Student: A tryptophan sits on a helix of our target, the TfoX C-terminal domain-containing protein from Bacillota. How does the binder meet it?

Target: MGVLSELPNIGEAVEKQLNQVGITTCEQLKECGSKQAWLKIRLIDSSACIHRLYALEGAIQGIRKNQLPPEIKAELKEFYMLYQPDKILNWLGEPHHGKDKDSD

Starting minibinder: QRERERERERRERELRKAERFLRIIRKIFRENESIEEAKERVRRAFRDLELDEEEKKAFAKAFLEVEKEYLERKKEKKRKQ

The two are predicted to dock like this:
């Protein structure tokens, strides 16, 4: 078990956010993965951006976020673009039933 | 002083909303073997709950977390096979 703020890229503020969503150890963060941990933080912090996602992955790998391999950054960016709440809100709100009764 | 109290109340309210929606959505995913059918049932629940704008955003974030959770579980099962 280790203190999360001892990992690269993780300061006291991000450690508190991880604790709030149930991630309190390095083992838990590693098991959760950067993508899932980021989604959890976003539940309580609407300012979580892609750089927070890079920071979490770097912390798991034990390196600074700007040292992440380009292919890893590209994978994380693709996930970030797919998991946008605005896109899901449109899909969630779409009616299932068309207007079949009064159509031409 | 008032600003600190408002911020704490907001965070606590957001946390409670997140936990409520996670519970609802996780139940739907557990009760349905197909992720696609679970997603359609989530859409129905979303409409039936008649959420306000802040709640809609919280619901969407919770849905994305649960969907990712279940996709990872499917990957893990494949690796064990």
């Amino acid at each position: 078990m280790g203190v999360l703020s001892e990992l690269p890229n993780i300061g006291e503020a991000v450690e508190k956010q991880l604790n709030q969503v149930g991630i309190t150890t390095c083992e838990q963060l590693k098991e959760c993965g950067s993508k899932q941990a980021w989604l959890k933080i976003r539940l309580i912090d609407s300012s979580a951006c892609i750089h927070r996602l890079y920071a979490l992955e770097g912390a798991i790998q034990g390196i600074r976020k700007n040292q992440l391999p380009p292919e890893i950054k590209a994978e994380l960016k693709e996930f970030y673009m797919l998991y946008q709440p605005d896109k899901i809100l449109n899909w969630l709100g779409e009616p299932h039933h068309g207007k079949d009764k009064d159509s031409d | 002083q008032r600003e600190r109290e408002r911020e704490r109340e907001r965070r606590e309210r957001e946390l409670r909303k997140a936990e409520r929606f996670l519970r609802i959505i996780r139940k739907i995913f557990r009760e349905n073997e197909s992720i696609e059918e679970a997603k359609e049932r989530v859409r129905r629940a979303f409409r039936d709950l008649e959420l306000d704008e802040e709640e809609k955003k919280a619901f969407a974030k919770a849905f994305l977390e649960v969907e990712k959770e279940y996709l990872e579980r499917k990957k893990e099962k494949k690796r064990k096979q």

Tutor: That is W91, and binder K39, R43 and F63 rest against it. The structures, and the verdicts on whether binding improves, worsens or holds, are all computed rather than measured. Every change is to the binder, and every contact partner is the target's.

Student: Take F63L+L64M+K68N, in helix 3. F63 touches target I88 and W91; L64 touches Y83, P85 and I88; K68 lies along K35, Q36, L39, F79 and Y83.

Tutor: Predicted affinity falls sharply, with no reliable pose. Losing a ring and shortening a long side chain may strip cover from this largely hydrophobic surface.

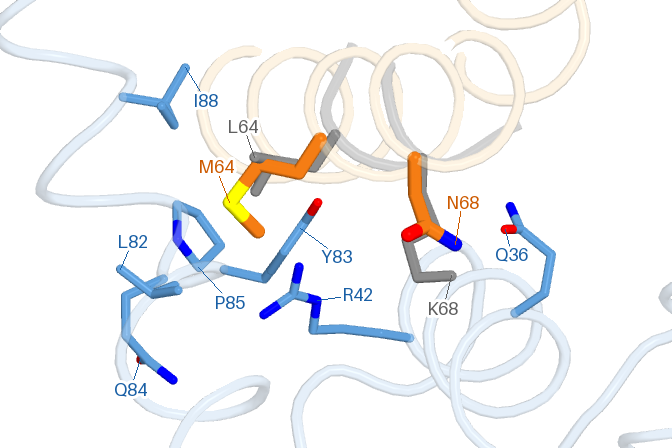
K68N and L64M overlaid on the earlier pose near target Y83 and I88, with old side chains gray, new ones orange and target residues blue. The close-ups each come from a single predicted structure, whose polar contacts are dashed; the text goes by what most predictions agree on, which may be fewer bonds.

Student: What about E14D+E65D+E69F? E65 meets target Q36 and forms a salt bridge with K40; E14 grazes L43 and I44, and E69 grazes Q36.

Tutor: This mutant ranks far worse and cannot be placed confidently. Shorter acids or the bulky ring might be responsible.

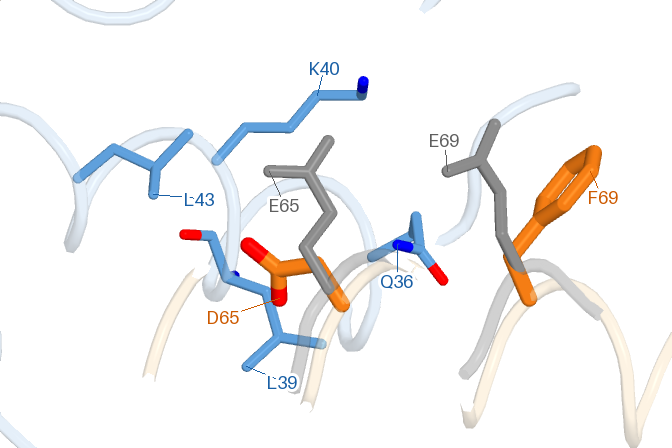
E65D and E69F overlaid on the earlier pose near target Q36 and K40.

Student: And F46Y+E54S+E69S? F46, in helix 2, sits against target L89 and L92. E54 has no lasting partner, and E69 only brushes Q36.

Tutor: It is a better predicted binder and becomes the working design. Y46 keeps L92 but leaves L89, and binder K61 leaves L43. Binder E65 gains contact with L39 and another hydrogen bond to Q36, perhaps given room by S69. No single change can be credited.

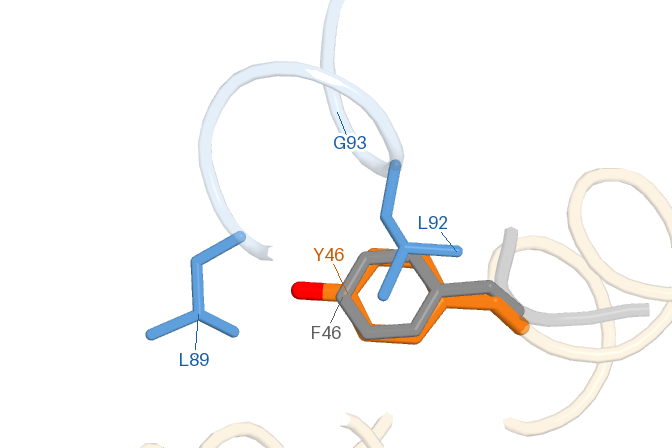
F46Y beside target L89 and L92.

Student: Then K61R+A62G+F63W? K61 touches target R42 and P85, A62 skims L43, and F63 contacts I88 and W91.

Tutor: It is predicted to bind much worse, with an uncertain pose. Larger side chains may crowd the interface, and glycine may loosen helix 3.

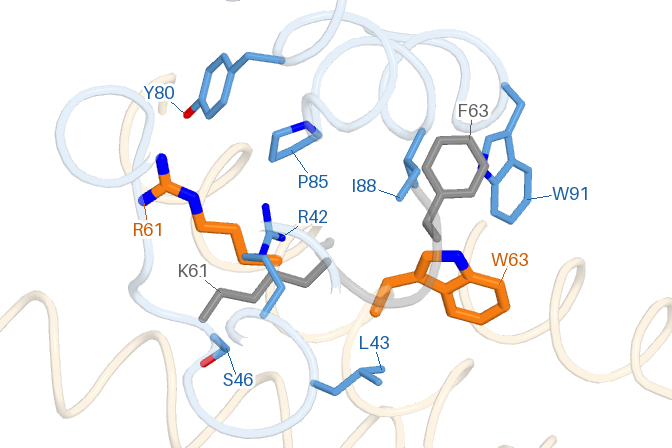
K61R and F63W near target R42, P85, I88 and W91.

Student: How does Y46F+K56E fare? Y46 leans on target L92, while K56 just reaches L89.

Tutor: It ranks far worse, without a dependable pose. The starting design accommodates F46, so suspicion falls on the charge reversal, though it isn't isolated.

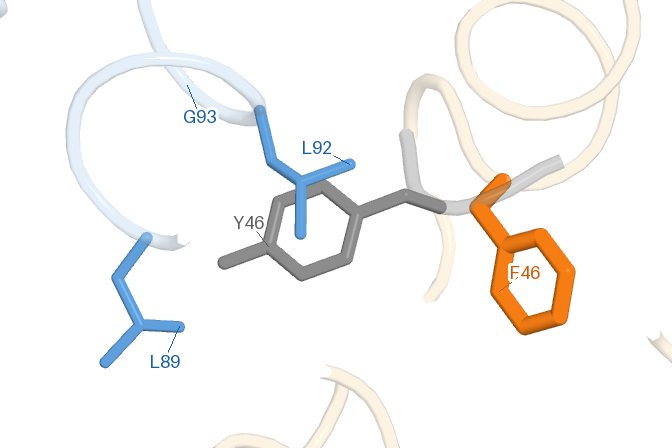
Y46F overlaid on the earlier pose beside target L89 and L92.

Student: Consider R43Q+F63L+E67K. R43 lies on target W91 and L92 and hydrogen-bonds to the backbone of W91 and E94. F63 touches I88 and W91; E67 grazes Y83.

Tutor: Predicted affinity drops steeply, and placement is unreliable. Two of W91's partners shrink together, which may leave its ring poorly covered.

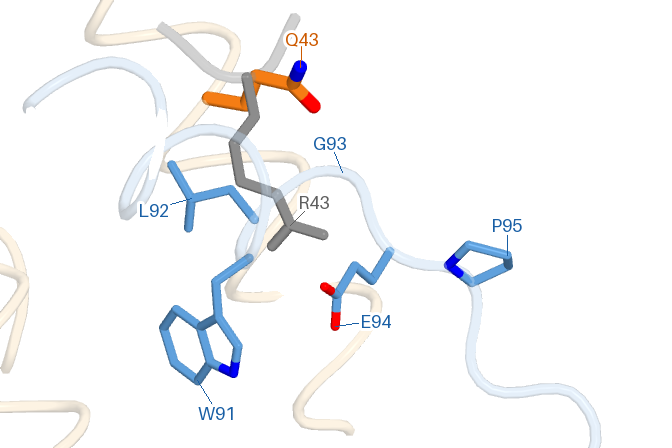
R43Q near target W91, L92 and E94.

Student: What of E12P+R43G+Y46I? E12, in helix 1, brushes target Q20, while R43 and Y46 share L92.

Tutor: It is a much poorer predicted binder with no convincing pose. Proline and glycine tend to destabilize helices, and L92 probably loses cover.

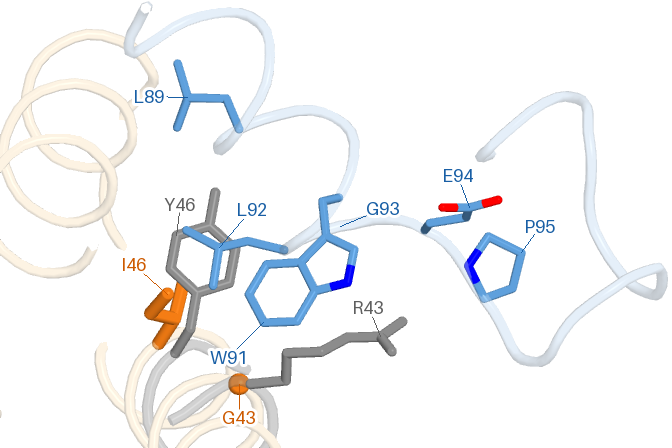
R43G and Y46I overlaid on the earlier pose near target W91 and L92.

Student: And A60T+F63L+L64E? All touch target I88, with A60 also on P85 and L89, F63 on W91, and L64 on Y83.

Tutor: By the model it is far less likely to bind, and its position is unresolved. Burying glutamate against hydrophobic residues is probably costly, and threonine may crowd alanine's spot.

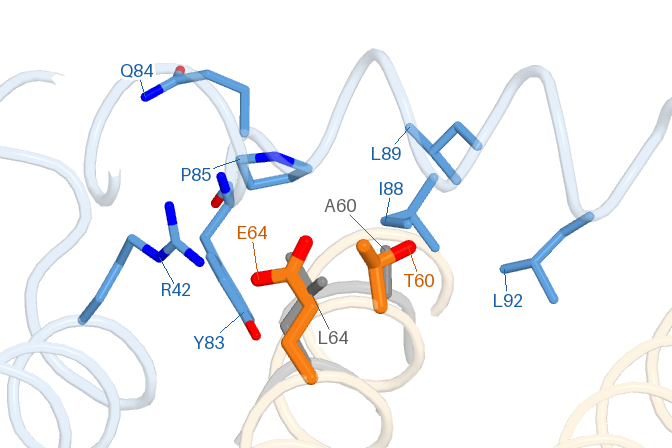
L64E and A60T overlaid on the earlier pose near target Y83, P85 and I88.

Student: Take R11H+E65F+S69T. R11 hydrogen-bonds to target Q20, E65 engages Q36, L39 and K40, and S69 skims Q36.

Tutor: It ranks about level, so the working design stays. H11 keeps the Q20 bond and adds Q17 and I44. F65 lies against Q36, L39 and K40, while T69 hydrogen-bonds to Q36. These contacts may offset the lost salt bridge.

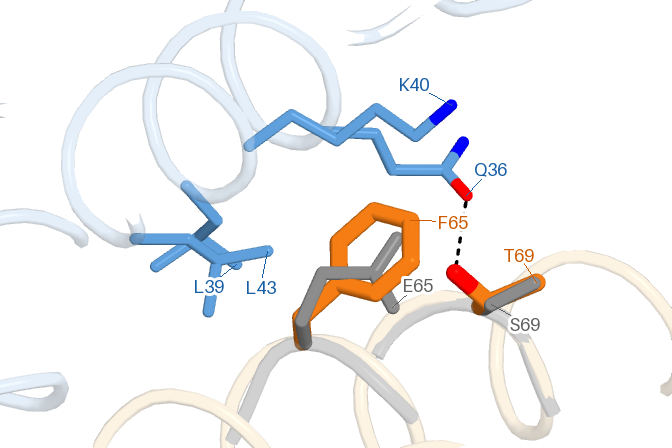
E65F and S69T near target Q36, L39 and K40.

Student: What happens with E12D+R43I? E12 grazes target Q20; R43 holds W91, L92 and E94.

Tutor: Predicted affinity falls a long way. D12 still grazes Q20, but I43 retains only W91, losing L92 and the backbone hydrogen bonds. That suggests arginine's reach and polar tip matter.

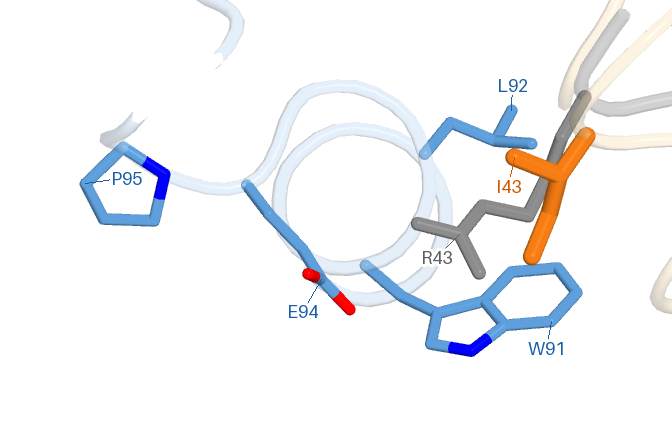
R43I near target W91, L92 and E94.

Student: And E12K+E65D? E12 is at the edge of target Q20, and E65 meets Q36, L39 and K40.

Tutor: Predicted binding is essentially unchanged, and neither change is kept. K12 has no stable partner. D65 gives up its packing but retains the Q36 bonds and K40 salt bridge. So the earlier E14D+E65D+E69F result more likely reflects the other changes, although the background differs.

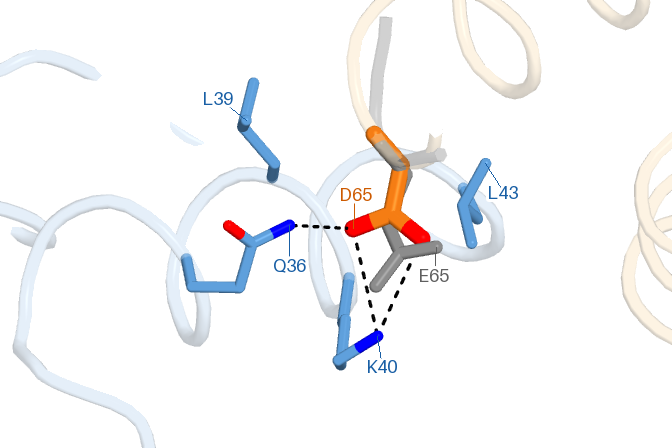
E65D near target Q36 and K40.

Student: How about R11Y+L22I+L71N? R11 bonds to target Q20; L22 brushes L43, and L71 brushes Y83.

Tutor: It ranks much worse, with no trustworthy pose. Tyrosine may fit poorly by Q20, or the leucines may support the binder's fold.

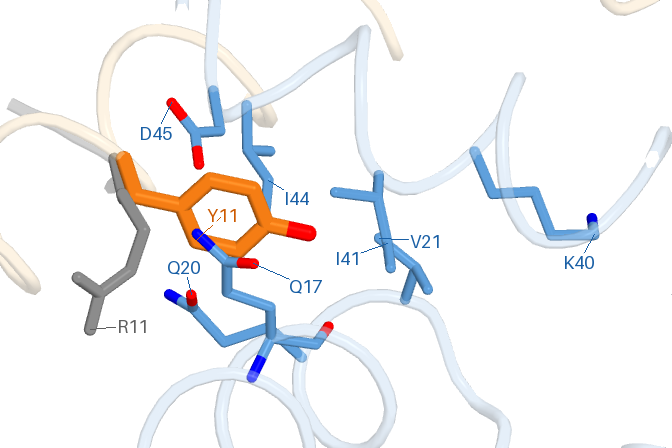
R11Y overlaid on the earlier pose near target Q17, Q20 and I44.

Student: Then R11K+E14Y+L71Q? Besides R11's bond to target Q20, there are only light touches, E14 on L43 and I44, and L71 on Y83.

Tutor: It is predicted to bind far worse and lacks a clear pose. Binder L71 again turns polar, but the contacts don't identify a cause.

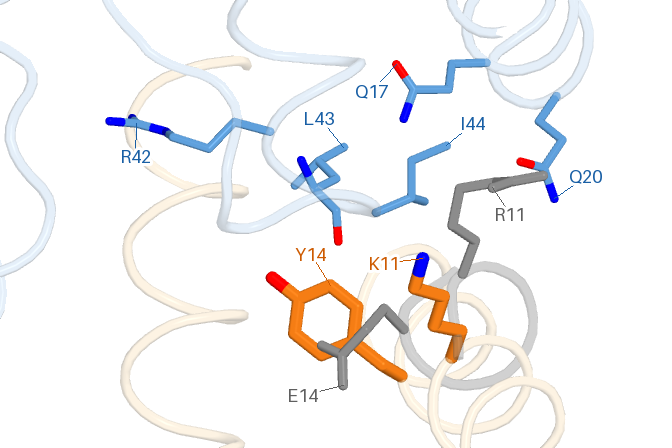
R11K and E14Y overlaid on the earlier pose near target Q20, L43 and I44.

Student: What about R11Q+R43F+S69L? R11 bonds to target Q20, R43 to the W91 and E94 backbone, and S69 grazes Q36.

Tutor: This is a far poorer predicted binder, its placement uncertain. Phenylalanine's ring cannot supply arginine's hydrogen bonds, which may contribute.

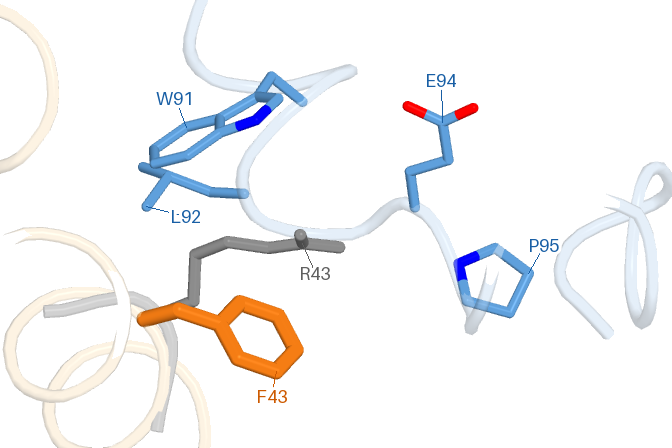
R43F overlaid on the earlier pose near target W91 and E94.

Student: And K56F+L64V? K56 skims target L89, while L64 rests on Y83 and I88.

Tutor: Predicted affinity drops heavily, leaving no credible pose. Valine is shorter and suits helices less well, so being hydrophobic may not suffice. Losing the lysine could also matter.

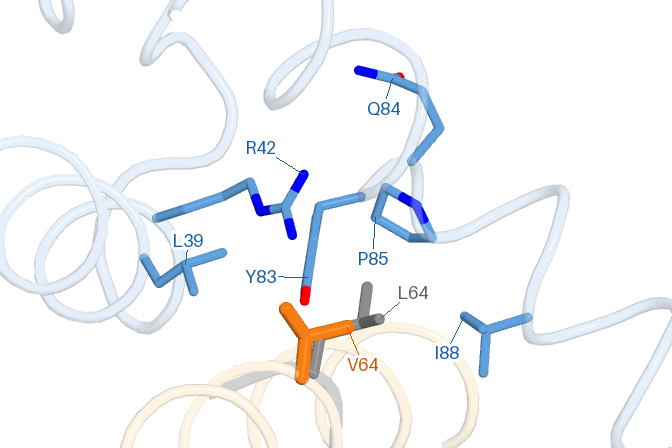
L64V overlaid on the earlier pose near target Y83 and I88.

Student: Take L22K+R43I+K57F. L22 brushes target L43, R43 holds W91, L92 and E94, and K57 grazes P85, D86 and L89.

Tutor: It ranks far worse and has no settled pose. R43I is shared with E12D+R43I, making it a suspect, though never tested alone.

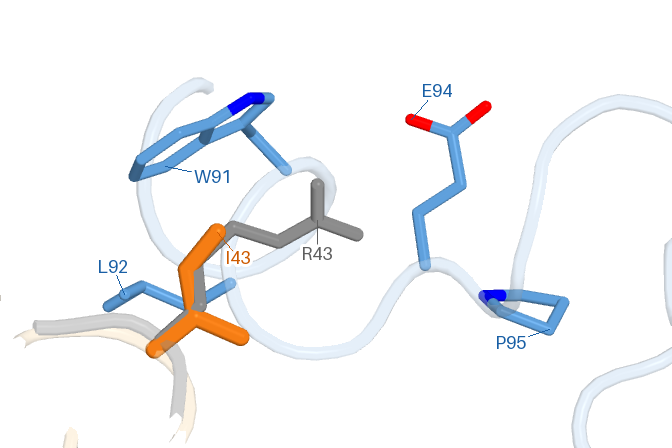
R43I overlaid on the earlier pose near target W91 and L92.

Student: What of E50T+K68Y? E50, in a loop, has no regular partner. K68 spans target K35, Q36, L39, F79 and Y83.

Tutor: It is predicted to bind better and becomes the working design. T50 stays free of lasting contact, and Y68 keeps lysine's partners. Its ring plausibly suits F79 and Y83 while removing a positive charge near K35, though E50T may contribute. Elsewhere, binder Y46 gains a hydrogen bond to E94, L15 reaches Q20, and E65 loses its backbone bond to Q36.

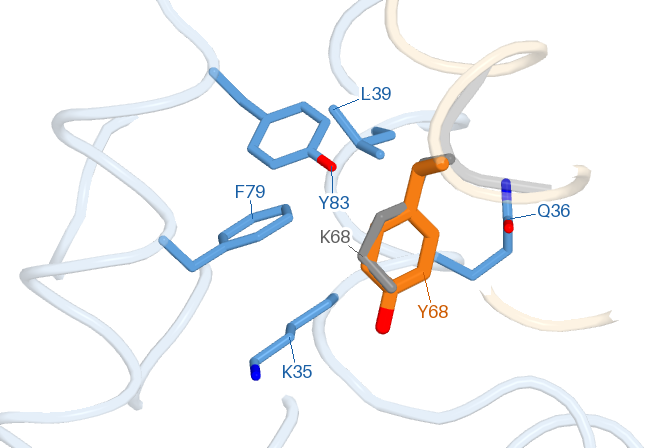
K68Y among target K35, Q36, L39, F79 and Y83.

Student: Which design comes out best?

Tutor: That one, carrying F46Y+E50T+E54S+K68Y+E69S. It ranks far better than the start, with a confidently predicted interface.

Final design: QRERERERERRERELRKAERFLRIIRKIFRENESIEEAKERVRRAYRDLTLDESEKKAFAKAFLEVEYSYLERKKEKKRKQ

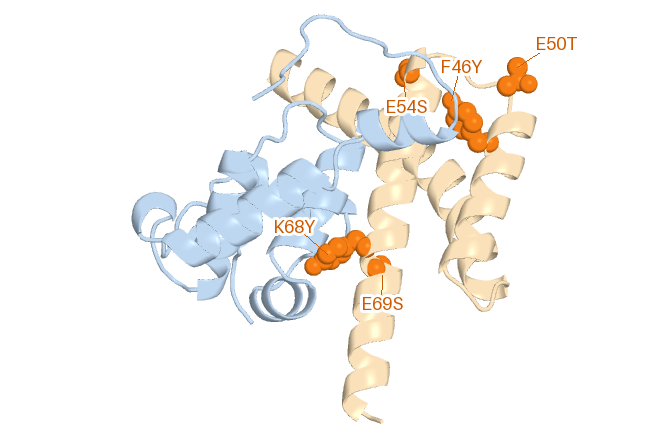
The final complex, target pale blue and binder pale orange, with side chains that differ from the start as orange spheres.

Student: So what does this target want?

Tutor: The predictions favor hydrophobic cover over target Y83, P85, I88, W91 and L92, supplied by binder F59, a small A60, aromatic F63 and L64. They favor tyrosine at 68 beside target F79 and Y83, and at 46, where it touches L92 and bonds to E94. Binder K56 also pairs with E94 in the final model. Arginine is favored at 43, although there it retains only its packing on W91 and L92. Binder helix 1 covers target Q20, L43 and I44, and position 65 tolerates an acid or a ring by Q36 and K40.

Since changes always come in groups, the cautions are inferences: avoid replacing binder R43, K56, F63 or L64, burying charge against target I88, or putting glycine or proline into the binder's helices.